Changing a nanobody against a bacterial nucleotidyltransferase domain

The surface this nanobody covered runs from a helix, across a beta sheet and its neighboring loops, to a further helical patch, and mixes hydrophobic side chains with acidic ones. The target is a bacterial polymerase beta nucleotidyltransferase domain-containing protein. All structures and binding outcomes here were computed, and none was measured in an assay.

Target sequence: MEKNLKVNDEYKILLEKELKRIVQNIKLNYNPNKIILFGSLADGKPSRESDIDLIVIKETKENPWKRIEKVDCFIDHSIPVELLVYTPEEIEERIRMNDFFVKEILEKGKVLYER

Starting nanobody: EVQLVESGGGLVQAGDSLRLSCTASGRTFGNFSFAWFRQAPGKEREFVSVIHWSKGTTDYADSVRGRFSISADSAKNTVYLQMNSLKPEDTAVYYCAVRIGSSPRYRGTEIFYYHWGQGTQVTVSS

A model of the two together, with the target as the first chain:
Amino acid sequence: MEKNLKVNDEYKILLEKELKRIVQNIKLNYNPNKIILFGSLADGKPSRESDIDLIVIKETKENPWKRIEKVDCFIDHSIPVELLVYTPEEIEERIRMNDFFVKEILEKGKVLYER
Amino acid sequence: EVQLVESGGGLVQAGDSLRLSCTASGRTFGNFSFAWFRQAPGKEREFVSVIHWSKGTTDYADSVRGRFSISADSAKNTVYLQMNSLKPEDTAVYYCAVRIGSSPRYRGTEIFYYHWGQGTQVTVSS
């Protein structure tokens, strides 16, 4: 029991270190408008199965596939990362459409970077 | 840009087998996952199965587990869905979709799938 709690604390520290590194890489190399953390890590309840869940908001004319390819290149996948890349306009449209998933990210997510 | 083309749909009898194909044009980057979704008339589109391209790991909706099998042929840039023991409930338009990542948590969350095929009809008569 004590060994398992110590391992979970070590994993949380690793997640936070990797998150900081990933955010810095995206910030410096992609220059997005905003980066939001969502999911269990944003809720403060990480477990051994936790991913790093990020939405990157960037004003761009590139199609969605090219955006996510670019951002994925800045991520070392030693920790599982789930990635969304959208424009501000696309986020606004999803809100107007009552996209519950996007609305929860914006409501409960943790803003890690905003330009 | 990636394009996805599904084929192999058709009309079959309950208990029959059918194999769907999804051929991708463009490069895969190893961290891609390819999924099948389906949409029955009057229903929301639902997750069927997913395969991670480089890891080969697979996942299935409970309703198809044990009957359907997903696989990939990297030489042909093609993902297959082998559908055995088909039931009338399997009648739907089947869509191939692609995302980056492999998390089971978001397997059925459509916002993660940036590219979709046009769909192929599967009809299972009793």

Numbering is sequential along each chain, without an antibody numbering scheme. Every change was in the binder, and each mutant was made from, and compared with, the best design so far.

F32Y+Y106T+F112W was predicted to weaken binding greatly. The binder's Phe32 had touched target Trp65, while its Tyr106 and Phe112 both lay against target Glu82 and Phe101, with Tyr106 also hydrogen bonding to target Asp53. Threonine has far less reach than tyrosine, but the mutant could not be placed reliably, and no single change could be blamed.

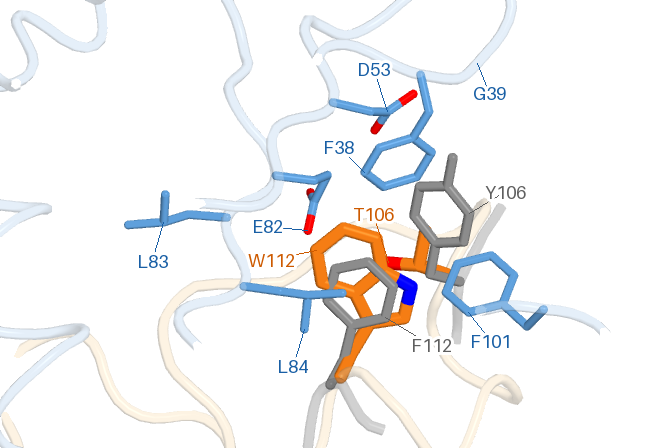
F112W and Y106T near target Phe38, Asp53, Glu82, Leu84 and Phe101, with old side chains gray, new ones orange and target residues blue. Only one of the repeated predictions is pictured each time, with dashes for its possible hydrogen bonds; a bond that most other predictions lack is treated as absent in the text.

With F29W+I111V+Y114W, predicted affinity decreased. In the binder, Trp29 lost the contact with target Glu69, and the shorter Val111 gave up target Tyr86 and Arg94, including a backbone hydrogen bond to Tyr86. The binder's Trp114 added target Leu84 but lost a hydrogen bond to the target's Val85 backbone.

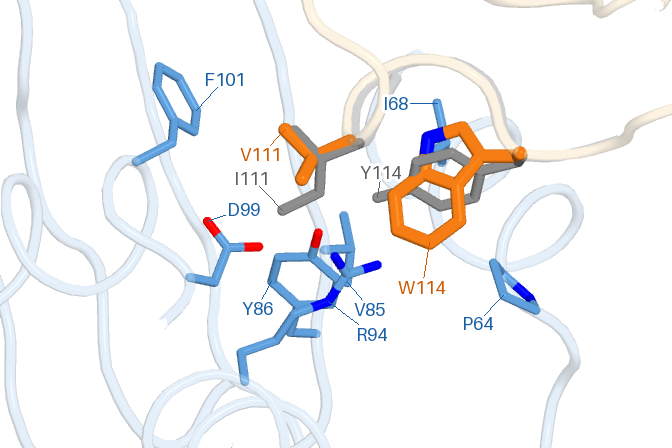
Y114W and I111V with target Pro64, Ile68, Tyr86, Arg94 and Phe101.

F29R+T109D+Y114M gave much lower predicted affinity. No dependable complex emerged. Putting aspartate at binder position 109, beside target Phe101, may have been costly, as may removing the binder's Tyr114 ring from among target Pro64, Trp65, Ile68 and Tyr86.

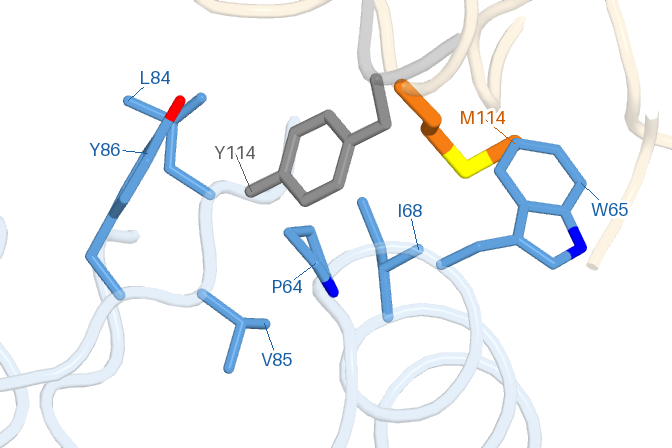
Y114M laid onto the earlier design's pose, with target Pro64, Trp65, Ile68 and Tyr86.

R99L was predicted to be severely damaging. The binder's Arg99 had formed a salt bridge with target Glu82, which leucine cannot do, and the mutant's placement became uncertain. Since this change came alone, the charge pair looked like an important anchor.

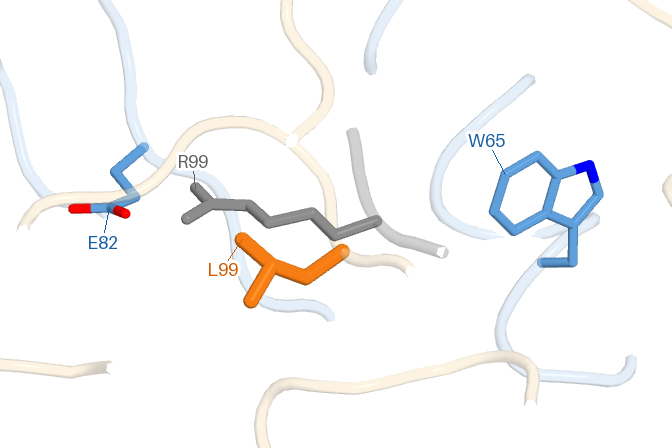
R99L with target Trp65 and Glu82.

N31R was predicted to strengthen binding. The binder's Asn31, in CDR1, had only grazed target Asp72 and His77. Arginine, longer and positively charged, made a salt bridge to the first and a hydrogen bond to the second, which probably explained the gain. This became the best design so far.

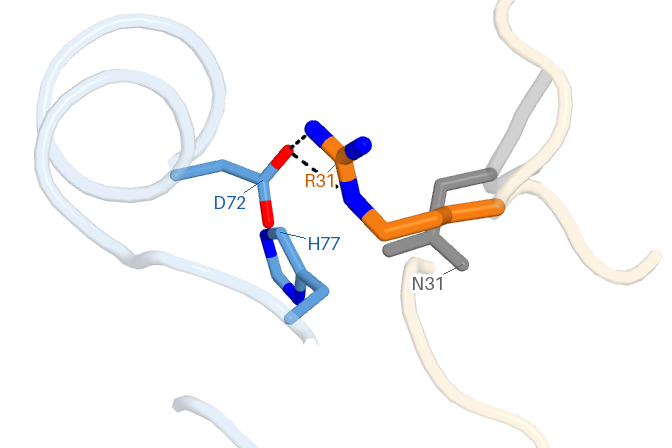
N31R with target Asp72 and His77.

For I100L+Y114M, predicted binding was weaker. The binder's Leu100 kept target Ile68 and Asp72 and added Leu83. Its Met114 still reached target Pro64, Ile68 and Tyr86, but lost Leu84 and the hydrogen bond to the Val85 backbone. Giving up a rigid ring for a flexible chain was the likelier cost.

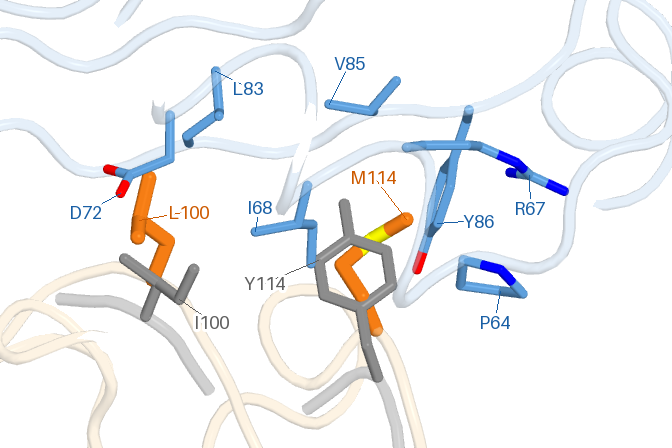
Y114M and I100L with target Pro64, Ile68, Asp72, Leu83 and Tyr86.

R27M+I111W+Y114I lowered predicted affinity. The binder's Met27 escaped a like-charge neighbor, target Lys66, but forfeited a salt bridge to target Glu69. Its Trp111 reached further, to target Ile55, Val102 and Ile105, while its Ile114 touched only target Trp65 and Ile68. The binder's Tyr106 also lost its hydrogen bond to target Asp53, so the added bulk may have shifted CDR3.

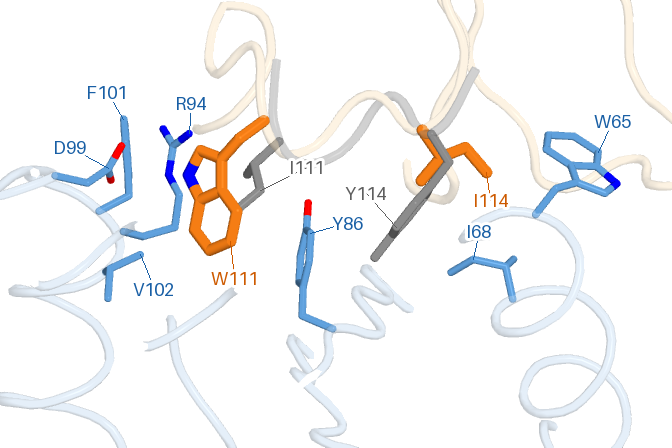
I111W and Y114I with target Trp65, Ile68, Tyr86, Phe101 and Val102.

Predicted affinity decreased sharply with R99Y+Y106R+I111T. No credible arrangement was found. The mutant removed the salt bridge to target Glu82 and made both binder side chains 106 and 111 more polar beside target Phe101. Any of these could have contributed.

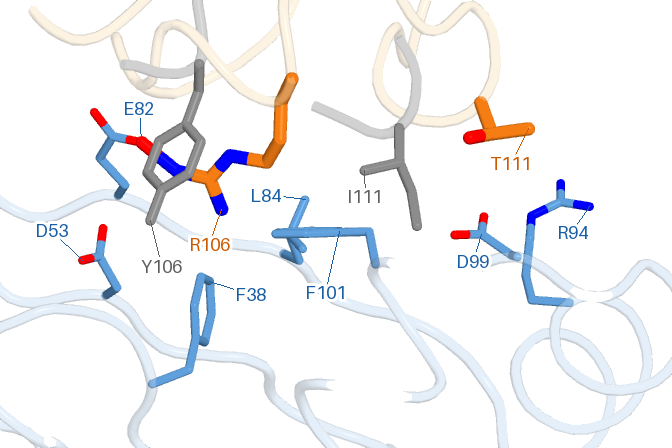
I111T and Y106R with target Phe38, Asp53, Leu84 and Phe101.

F29M+R99L+R105V left predicted binding much weaker. Here too the complex was unresolved. The binder's Arg105 had paired with target Asp51 and Asp53, which valine cannot do, but R99L alone had already caused a large drop, so the value of Arg105 stayed unclear.

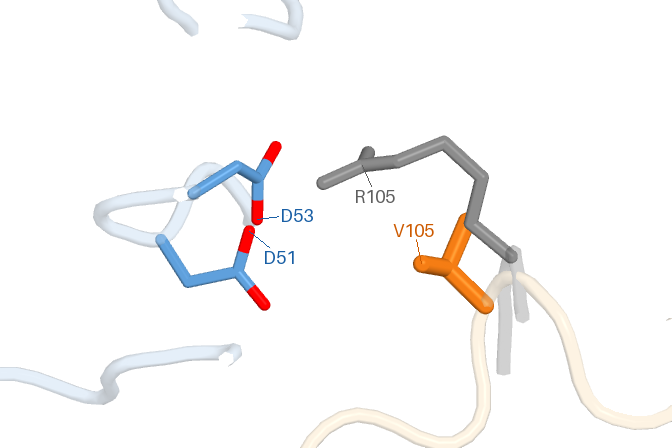
R105V laid onto the earlier design's pose, with target Asp51 and Asp53.

F112I was predicted to weaken binding substantially. The binder's Ile112 kept target Leu84 and Phe101 but no longer reached Phe38 or Glu82. The binder also lost the Arg105 salt bridges and the Tyr106 hydrogen bond to target Asp53, suggesting that in this background the ring helped hold the loop in place.

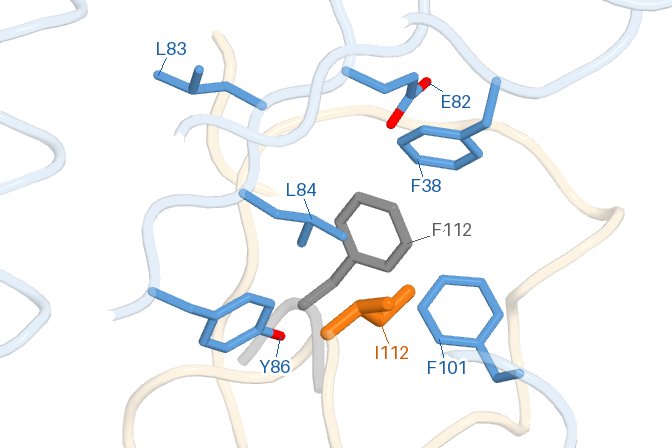
F112I with target Phe38, Glu82, Leu84 and Phe101.

T109V decreased predicted affinity. Both threonine and valine at this binder position rested against target Phe101, so the contacts did not explain the result.

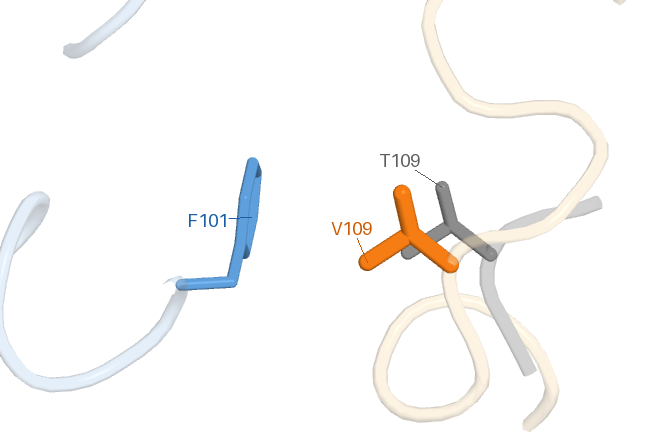
T109V with target Phe101.

For F32L+F112I+Y114W, predicted affinity was higher. The binder's Leu32 stayed against target Trp65, and its Ile112 again touched only target Leu84 and Phe101. Its Trp114 lay among target Pro64, Trp65, Ile68 and Tyr86, without the old hydrogen bond. The binder's Leu4 and the backbone of its Arg27 also engaged target Trp65, although its Arg31 lost target His77. A closer fit around that tryptophan may have offset F112I, which had been costly alone, but no one change could take the credit. All three were carried forward.

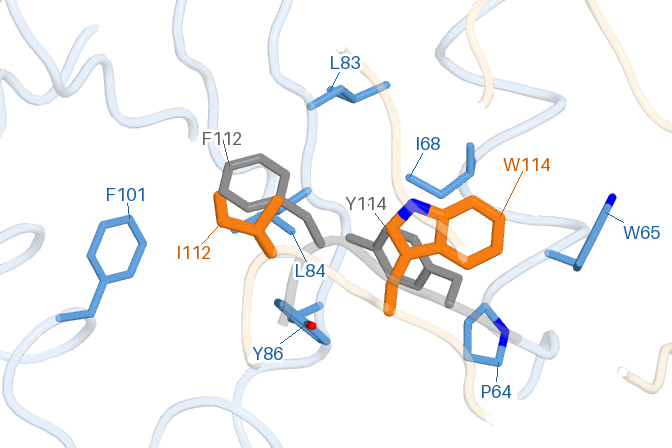
Y114W and F112I with target Pro64, Trp65, Ile68, Leu84, Tyr86 and Phe101.

R31G+Y113V was predicted to be highly damaging. The mutant found no well-defined position on the target. The binder's Arg31 had been bridging to target Asp72 and hydrogen bonding to the target backbone at Ile75 and Ile79, whereas its Tyr113 only brushed target Tyr86. Losing the arginine was the more obvious suspect, though Tyr113 might have supported the loop.

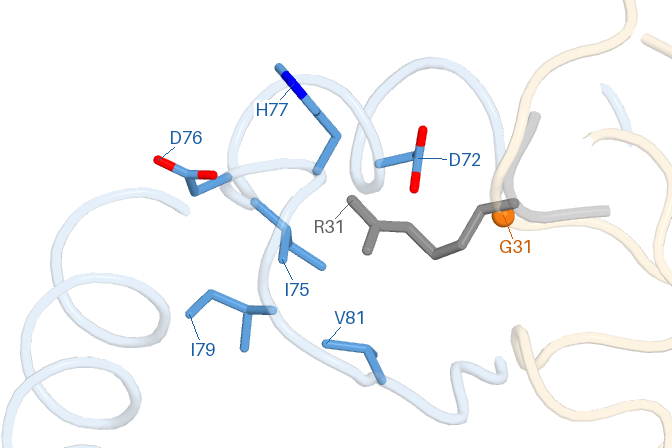
R31G laid onto the earlier design's pose, with target Asp72, Ile75, His77 and Ile79.

With R99K+S103A, predicted affinity was lower. The binder's Lys99 kept the salt bridge to target Glu82, and its Ala103 kept a backbone hydrogen bond to the same residue. Elsewhere, the binder's Arg105 regained target Asp53 and its Arg31 lost side-chain contact with target Ile75. These shifts offered no clear explanation.

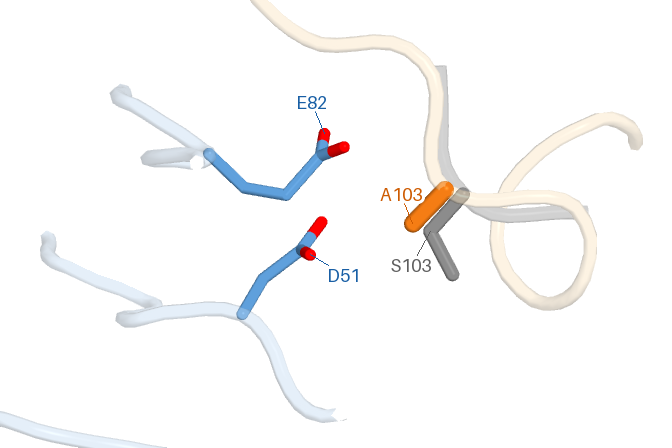
S103A with target Asp51 and Glu82.

V98H+R99E+I100F brought a large decrease in predicted affinity. Its binding mode could not be established. The binder's Glu99 would have faced a like charge in target Glu82, and the larger side chains at binder positions 98 and 100 may have crowded target Trp65 and Ile68.

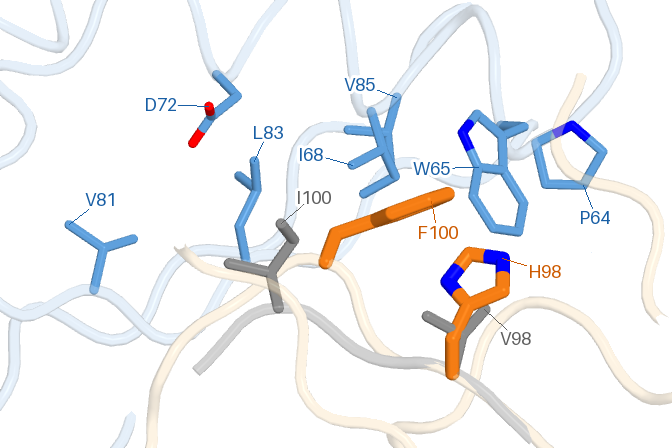
I100F and V98H laid onto the earlier design's pose, with target Trp65, Ile68, Asp72 and Leu83.

K55D+I100L was predicted to be advantageous. The binder's Leu100 kept target Ile68 and Leu83, added Asp72, and formed a backbone-to-backbone hydrogen bond with Leu83. Binder position 55, in CDR2, made no consistent contact before or after. Leucine therefore seemed the likelier contributor, perhaps by seating CDR3 against the strand, but it was never tested alone and had been part of a mutant with lower predicted affinity. Both changes were kept.

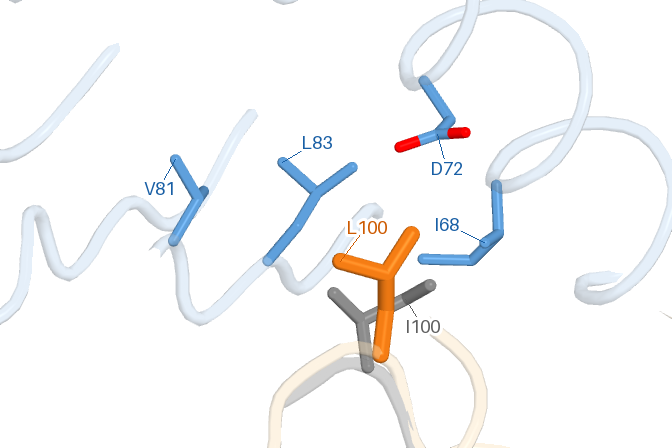
I100L with target Ile68, Asp72, Val81 and Leu83.

L32R made predicted binding far weaker. The binder's Leu32 had by then only skimmed target Trp65, and arginine only just reached target Asp72. However, the binder's Gln3, Leu4 and Arg27 all lost their contacts with target Trp65. Position 32 probably helped shape the surface that received this ring, a job poorly suited to a long, charged side chain.

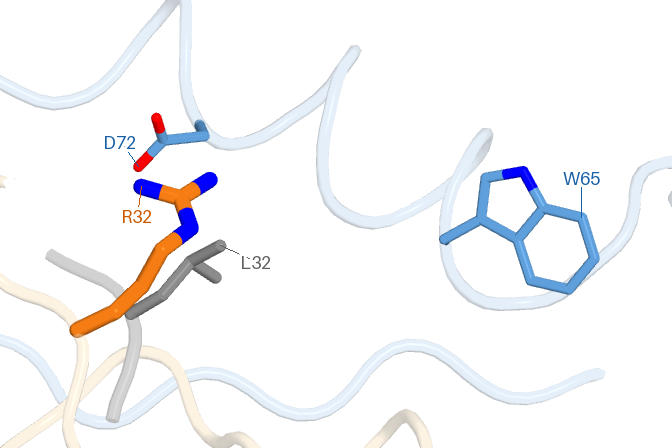
L32R with target Trp65 and Asp72.

G26S+V98A+L100M was predicted to weaken binding. The binder's Ser26 and Ala98 both touched target Trp65, and its Met100 reproduced leucine's contacts, while its Ser103 no longer nestled against target Glu82. The contacts gave little explanation, though alanine may have filled the space less well than valine.

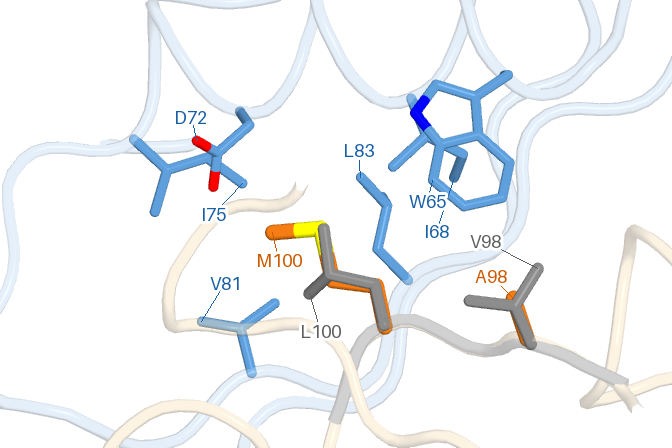
L100M and V98A with target Trp65, Ile68, Asp72 and Leu83.

The best design overall carried N31R+F32L+K55D+I100L+F112I+Y114W. Its predicted binding was far stronger than that of the starting nanobody, and its interface was modelled with confidence.

Final sequence: EVQLVESGGGLVQAGDSLRLSCTASGRTFGRLSFAWFRQAPGKEREFVSVIHWSDGTTDYADSVRGRFSISADSAKNTVYLQMNSLKPEDTAVYYCAVRLGSSPRYRGTEIIYWHWGQGTQVTVSS

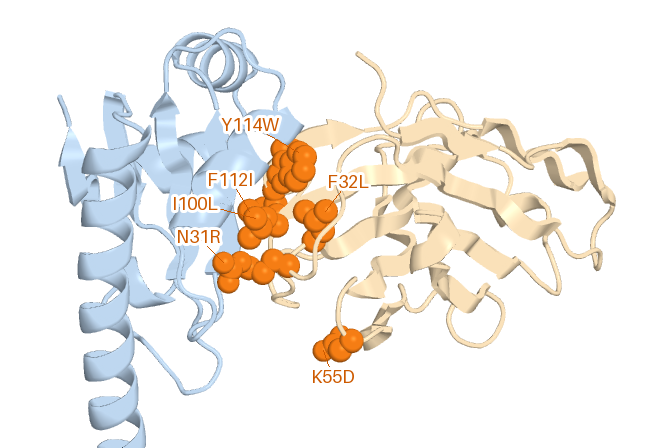
The whole final complex, with the target pale blue, the binder pale orange and side chains that differ from the start as orange spheres.

On this target, the predictions favored a largely hydrophobic cradle for Trp65, built from the binder's framework, Phe34, Val98 and Trp114, with an uncharged residue at binder position 32. They also favored positive charges facing the target's acids: binder Arg99 against Glu82 and Arg31 against Asp72, both supported by single changes, and less certainly Arg27 against Glu69. Across the sheet and toward target Phe101, the favored binder had Leu100 against target Ile68 and Leu83, Tyr106 hydrogen bonding to target Asp53, Thr109 and Ile111 against Phe101, and a hydrophobic residue at 112 over target Leu84.

The predictions argued against removing the positive charge at binder position 99, placing arginine at 32, or swapping Thr109 for valine. Mutants without an aromatic ring at binder position 106 or 114 also fared poorly, though always with other changes present. Isoleucine at binder position 112 was favored only once Leu32 and Trp114 accompanied it, so that change should not be copied on its own.